Q: The target is a DNA-binding protein from Fusobacterium, possibly one domain of it.

Target sequence: MDNKNKRSGRKTGKITVGMNHEEYIFYKLSRLSKVDKKLARAMVRDLGVWTSPKKAAAYLTKYVSTIYEKINSKEIFAKKVGNKYLILTESLVLLLEGIDN

Starting nanobody, numbered sequentially: QVQLVESGGGLVQAGGSLRLSCAASGNISSLAIMGWYRQTPGSQRELVATIFVRNGNYAGNTNYVDSVKGRFTISGDNAKNTVYLQMSSLKPEDTAVYYCNLANYYLGLVDSDDYWGQGTQVTVSS

Modelled complex:
């Protein structure tokens, strides 16, 4: 009951308990379905490997504030360079969950 | 290209221990996940444990499925590019073919490489 399995602040499944943000995203990307991989490849083709919150929002037909929320909630992967975020484009596919459900 | 060679499986009585090894040859990316899966006939492969590998360092975070926590330990040896699964307190329900997996992650290449070993049988008798 006091073990390491309860350190994560988010319960996303049995195997993901205890992962840091980067590990969680990489794990999810490594387990994409063939359909989701094709979609992620199309996003990278259209937006480049790294993209901005503004370009991501436009591409997904979402408000930019929604993209910032997803960065802050750690649902997508971004790095801060100066005062700007660069989003790993392929991680945007994780916002389209259930595409093959 | 990566090849994975598993070893260490066998027959053991309940309560016993085994250590599985998975030697990787080839280039492991700067960010990779290695893990152990198991499969019984008629079922899909089920994840058992993972370890994150960063720049050849097998000291990343580890994760386990609940049914093996406290009994199994995943670890790695940087010099040998080898991942181990130390299995203790084995139960008949741990009987399965155990597969090593490596997912190389290359930033910007969505088709990350996903490699599997051929599997090693673990049989736990009562």
């Amino acid at each position: 009951m006091d073990n390491k399995n309860k350190r994560s602040g988010r319960k996303t499944g049995k195997i993901t308990v205890g992962m840091n943000h980067e590990e969680y995203i990489f794990y999810k990307l490594s387990r994409l379905s063939k359909v989701d991989k094709k979609l992620a490849r199309a996003m990278v083709r259209d937006l480049g490997v790294w993209t901005s919150p503004k370009k991501a929002a436009a591409y997904l037909t979402k408000y930019v504030s929604t993209i910032y929320e997803k960065i802050n909630s750690k649902e997508i992967f971004a790095k801060k360079v100066g005062n700007k975020y660069l989003i790993l484009t392929e991680s945007l596919v994780l916002l389209l969950e259930g595409i093959d459900n | 290209q990566v090849q994975l060679v598993e070893s260490g499986g066998g027959l053991v009585q309940a309560g016993g221990s085994l250590r599985l090894s998975c030697a990787a040859s080839g280039n492991i990316s700067s960010l990779a996940i290695m893990g152990w899966y198991r499969q019984t006939p008629g079922s899909q492969r089920e994840l058992v444990a993972t370890i994150f590998v960063r720049n050849g360092n097998y000291a990343g975070n580890t994760n386990y499925v609940d049914s093996v926590k406290g009994r199994f330990t995943i670890s790695g040896d940087n010099a040998k590019n080898t991942v181990y699964l130390q299995m203790s307190s084995l139960k008949p329900e741990d009987t399965a073919v155990y597969y090593c997996n490596l997912a190389n992650y290359y930033l910007g290449l969505v088709d990350s490489d996903d490699y599997w070993g051929q599997g090693t049988q673990v049989t736990v008798s009562s």

A: All structures and effects on binding here come from computer prediction, not from laboratory measurement.

Q: What does the binder edit Y105H do? This CDR3 tyrosine lies against target F26, L29 and E90, and hydrogen-bonds to E90.

A: The score is about level, so the starting nanobody remains the working design. Histidine loses target E90 but keeps F26 and L29, suggesting that ring packing matters more than the hydrogen bond.

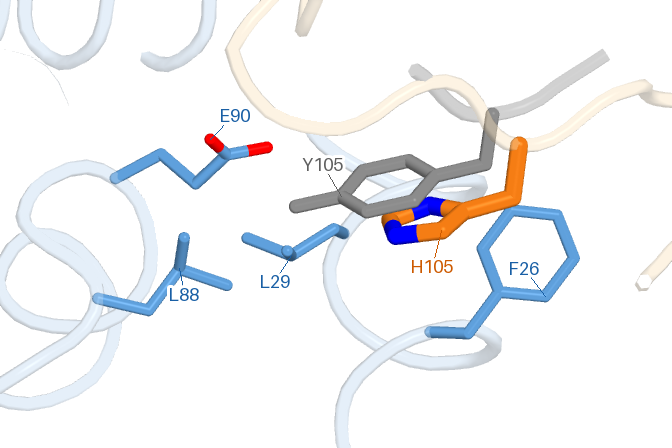
Y105H beside target F26, L29, L88 and E90, with the old side chain gray, the new one orange and target residues blue. Each close-up shows one of several predicted models, with close polar atoms joined by dashes; the text follows the consensus of the predictions, so the two can differ.

Q: And F52Y, in CDR2, where phenylalanine rests on target E23 and F26?

A: Predicted binding hardly changes, and F52 stays. The pose shifts, tyrosine keeps only target E23, and binder D114 loses its salt bridge to target R31. The added hydroxyl seems to offer no advantage.

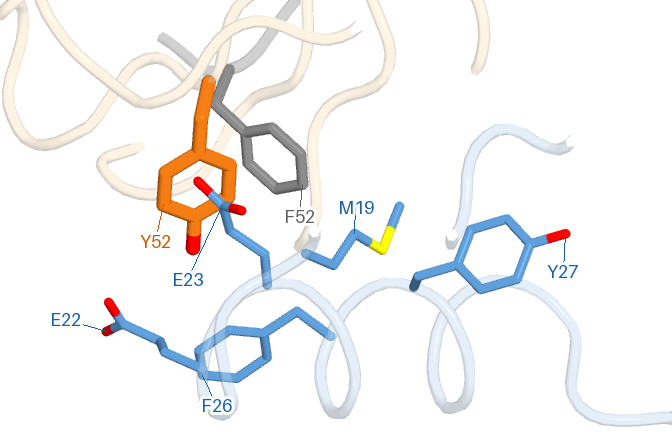
F52Y with target M19, E22, E23, F26 and Y27.

Q: Y106 in CDR3 only grazes target E90. What about Y106V?

A: It performs similarly in silico and is not kept. Valine grazes the same residue, so the ring probably contributes little.

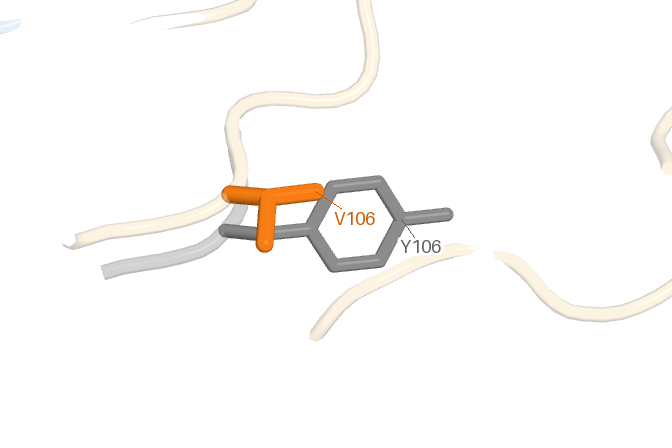
Close-up of Y106V, with no target residue near enough to draw.

Q: How does Y106F/L109V fare? Y106 has that faint contact, and L109 has no stable one.

A: The modelled interface holds about even, leaving the working design unchanged. Neither new residue engages the target consistently, and binder V110 stops packing against target R41. Both positions appear to tolerate these hydrophobic replacements.

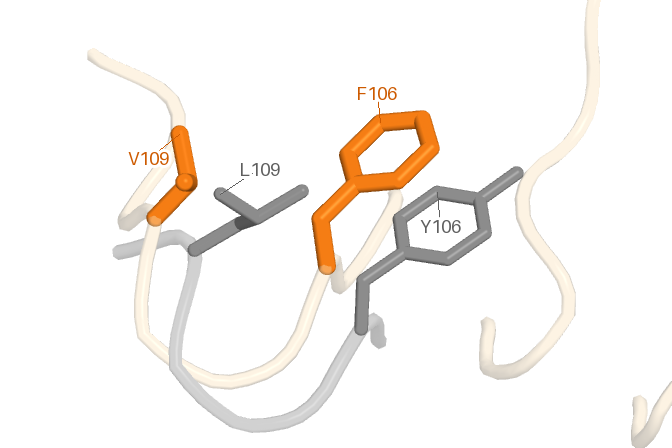
Close-up of Y106F/L109V, with no target residue in range.

Q: V110, also in CDR3, nestles against target K37, A40, R41 and E90. What happens with V110Y?

A: The score barely moves, and valine stays. The pose shifts and tyrosine only brushes target R41 and E90, hinting that valine's packing is dispensable.

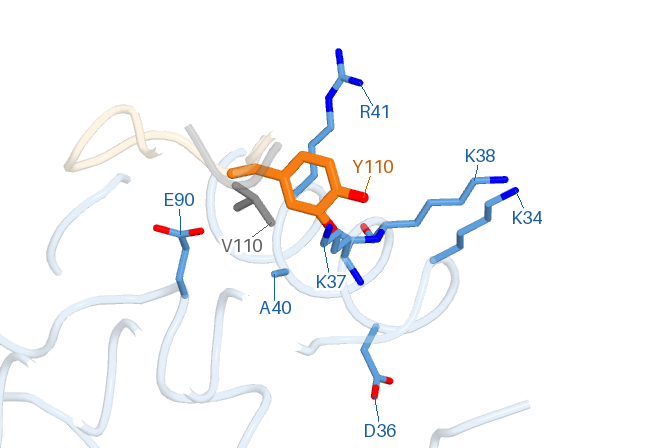
V110Y with target K34, D36, K37, K38, A40, R41 and E90.

Q: What about G108R/D114W? The G108 backbone hydrogen-bonds to target E90, and D114 forms a salt bridge with target R31.

A: This design is predicted to bind worse and is dropped. No reliable binding arrangement emerges. Replacing glycine may strain the loop, and tryptophan cannot form a salt bridge, but the two effects cannot be separated.

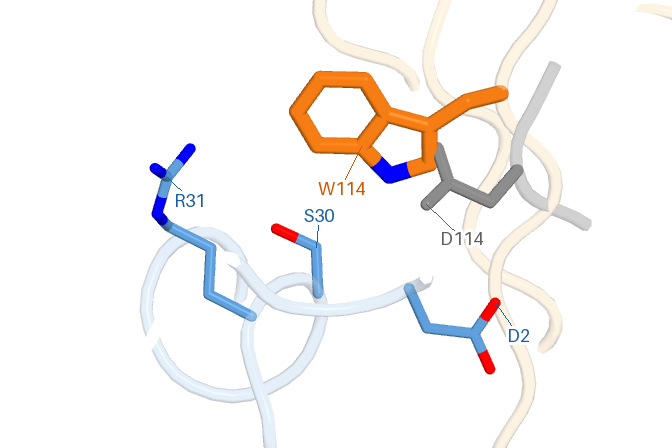
D114W with target D2, S30 and R31.

Q: T50 in CDR2 makes no consistent contact with the target. What does T50M do?

A: It is predicted to boost binding and joins the working design. Methionine reaches target M19 and Y27, probably because its longer, flexible side chain covers nonpolar surface that threonine cannot. The gain comes despite losing the bridge from binder D114 to target R31.

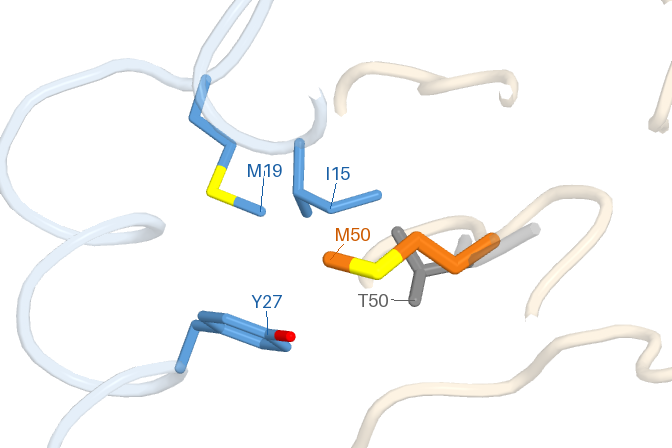
T50M with target I15, M19 and Y27.

Q: In this working design, the L109 backbone hydrogen-bonds to target R41. How does L109S compare?

A: It underperforms in silico, so leucine stays. Serine loses that bond and merely skims target E90. Binder N61 also loses a backbone hydrogen bond with target E23, although N63 gains packing on target I15 and the D114 bridge returns. Since valine was tolerated earlier, a hydrophobic side chain may help shape the loop.

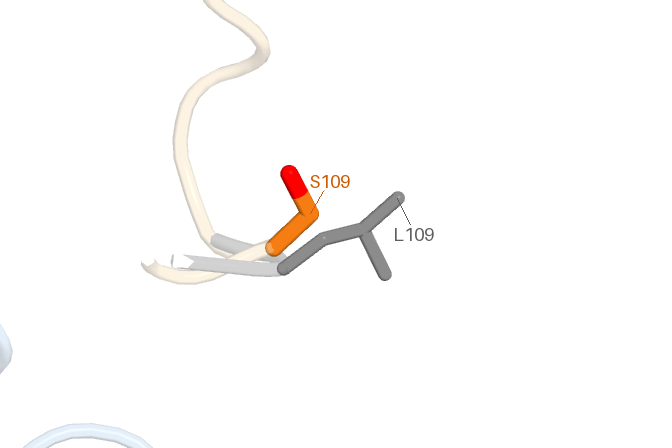
Close-up of L109S, with no target residue near enough to draw.

Q: And L107I, where the CDR3 leucine sits against target F26 and L88?

A: The modelled interface improves, and the edit is carried forward. The pose shifts, with isoleucine keeping target F26 but leaving L88. The contacts alone do not explain the gain.

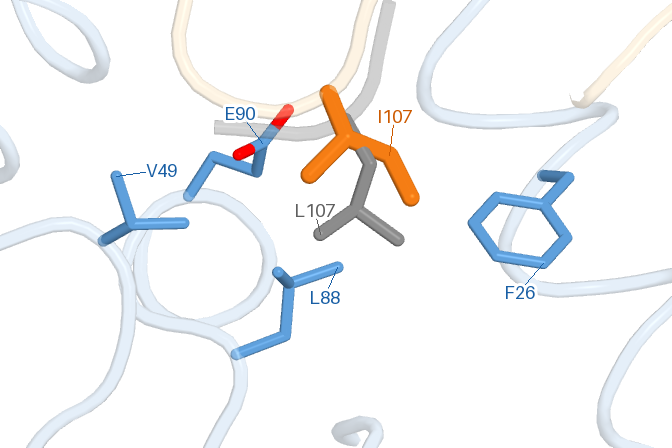
L107I with target F26, V49, L88 and E90.

Q: V110 now packs against target A40, R41 and E90, with a backbone hydrogen bond to R41. What does V110I give?

A: A design that is inferior by the score, so it is set aside. Isoleucine keeps those contacts and adds target K37, while the pose shifts and binder N63 bonds to the target M19 backbone. Pressing more hydrocarbon into this largely charged patch may be unfavorable.

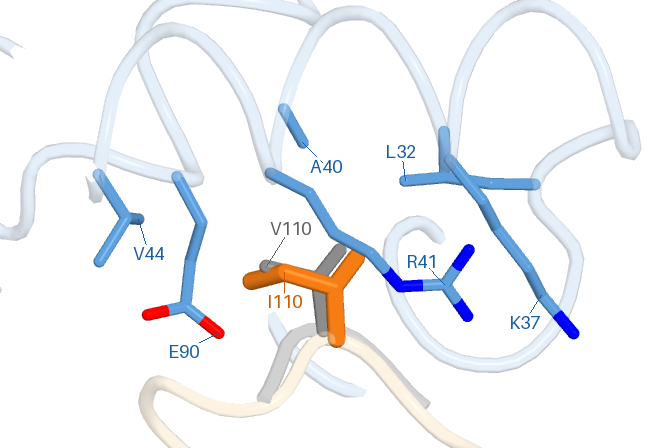
V110I with target L32, K37, A40, R41, V44 and E90.

Q: What about Y105D? The tyrosine currently contacts target F26, L29, S30 and E90, still hydrogen-bonding to E90.

A: It is predicted to diminish binding sharply, and tyrosine stays. Aspartate holds no stable contact. The pose shifts, and despite new contacts elsewhere, binder N61, L109 and V110 lose backbone hydrogen bonds. Unlike histidine, aspartate has no ring to lay on target F26 and L29, and E90 may repel its charge.

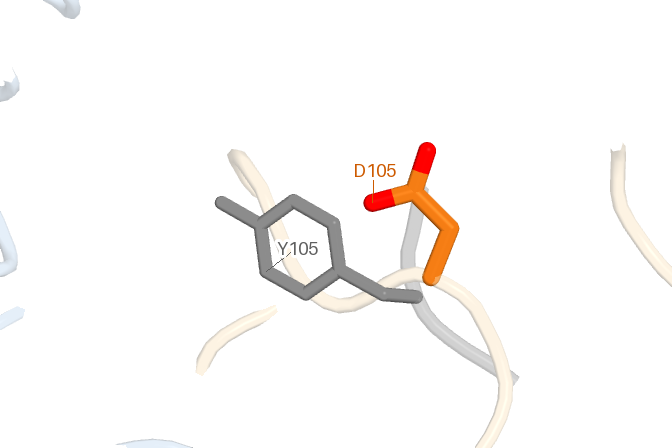
Y105D, with the old binder overlaid on the new pose and no target residue in range.

Q: I33 in CDR1 leans on target Y27. How does I33V do?

A: The modelled interface deteriorates, so isoleucine is retained. Valine, one carbon smaller, loses the contact and is probably too short to reach the ring.

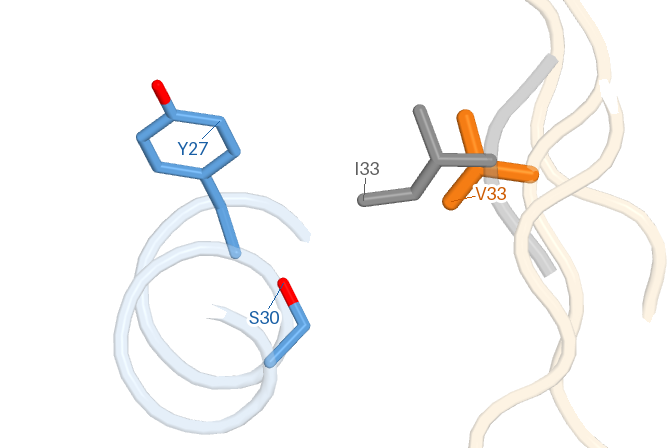
I33V with target Y27 and S30.

Q: What comes of A103V/V110G? A103 has no stable contact, while V110 packs against target A40, R41 and E90 and bonds to R41 through its backbone.

A: The pair outperforms the working design in silico, and both edits are adopted. V103 just reaches target S30, and the G110 backbone hydrogen-bonds to target E90. Binder Y37 gains a hydrogen bond to target R31, D111 packs against target R41 and N63 against target M19, while N61 and L109 lose backbone bonds. Glycine may let the loop settle differently, but this design alone cannot credit either edit.

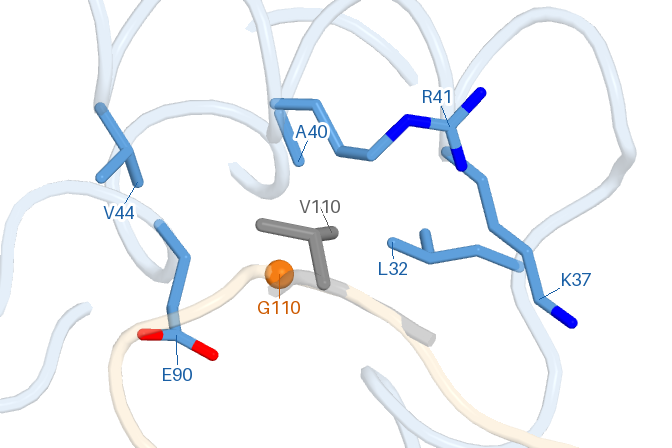
V110G with target L32, K37, A40, R41, V44 and E90.

Q: And M34V, at a CDR1 position with no consistent target contact?

A: It is superior by the score and becomes the working design. Valine does not engage the target either, so contacts offer no explanation. An effect on the nanobody's own packing is possible.

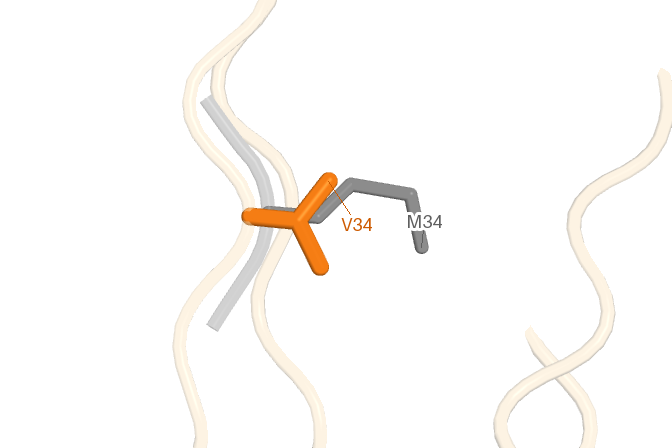
Close-up of M34V, with no target residue near enough to draw.

Q: What does G110I do, given the glycine's backbone hydrogen bond to target E90?

A: The design is predicted to bind far worse, and glycine stays. Isoleucine packs against target K37, A40, R41, V44 and E90, and backbone bonds to R41 return. However, the E90 bond disappears, binder D111 loses its salt bridge to target K37 and its packing on R41, and binder Y37 releases target R31. Filling this patch apparently displaces more useful polar interactions.

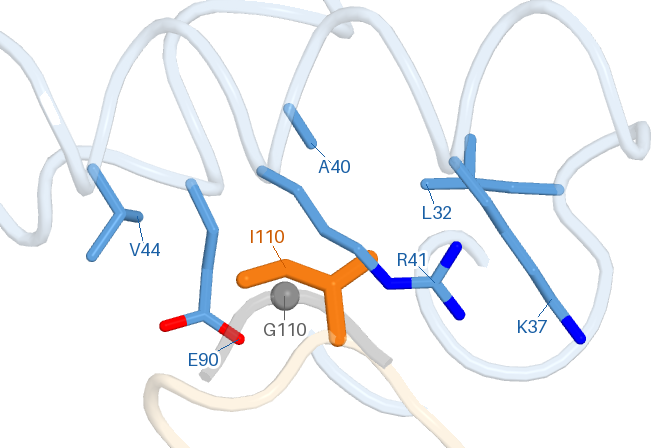
G110I with target L32, K37, A40, R41, V44 and E90.

Q: R54 in CDR2 forms a salt bridge with target E22. What about R54K?

A: Predicted binding is essentially unchanged, and arginine stays. Lysine makes the same bridge, so either positive side chain seems adequate.

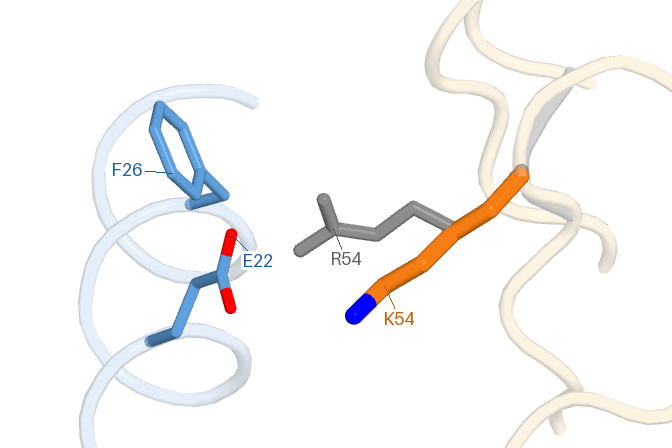
R54K with target E22 and F26.

Q: How does F52K/R54S fare? F52 now rests on target M19 and E23, and R54 pairs with target E22.

A: It underperforms severely in silico and is discarded. The prediction finds no dependable docking position. Removing both an aromatic ring and the partner for target E22 probably undermines the CDR2 contact, though neither edit is isolated.

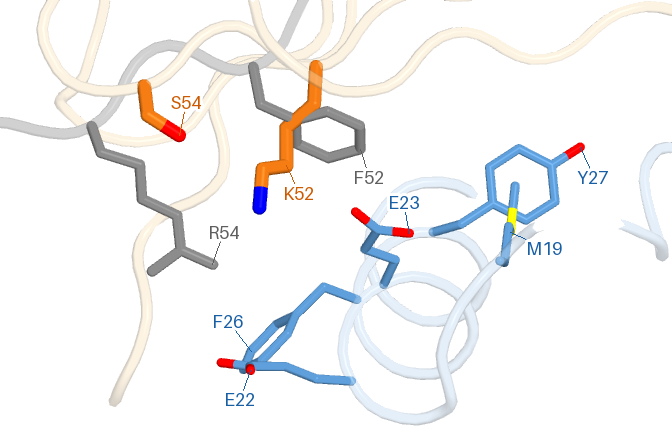
F52K/R54S with target M19, E22, E23, F26 and Y27.

Q: Which design is best overall?

A: The one carrying M34V/T50M/A103V/L107I/V110G. It is far superior to the start by the score, and its interface is predicted with confidence.

Final sequence: QVQLVESGGGLVQAGGSLRLSCAASGNISSLAIVGWYRQTPGSQRELVAMIFVRNGNYAGNTNYVDSVKGRFTISGDNAKNTVYLQMSSLKPEDTAVYYCNLVNYYIGLGDSDDYWGQGTQVTVSS

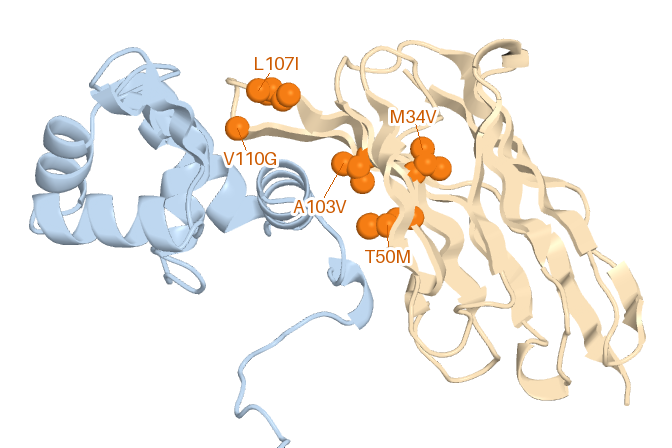
The final complex, with the target pale blue, the binder pale orange and side chains that differ from the start as orange spheres.

Q: What does this target want from a binder?

A: The predictions favor nonpolar cover for two areas. Around target F26 and L29, the binder supplies L31, I107 and a ring at 105, where tyrosine and histidine score alike. Around target I15, M19 and Y27, it supplies L47, a long methionine at 50 and an aromatic ring at 52.

Polar partners complete the modelled interface. Arginine or lysine at binder 54 meets target E22, binder D111 pairs with target K37 and R41, and the backbones of binder G108 and G110 bond to target E90. Framework residues Y37, N61 and N63 add hydrogen bonds. The predictions also favor valine at binder 34, for reasons the contacts do not reveal.

They disfavor aspartate at binder 105, isoleucine at 110, serine at 109 and shortening I33, along with the paired edits G108R/D114W and F52K/R54S. At position 110 especially, more side-chain contact does not mean better predicted binding.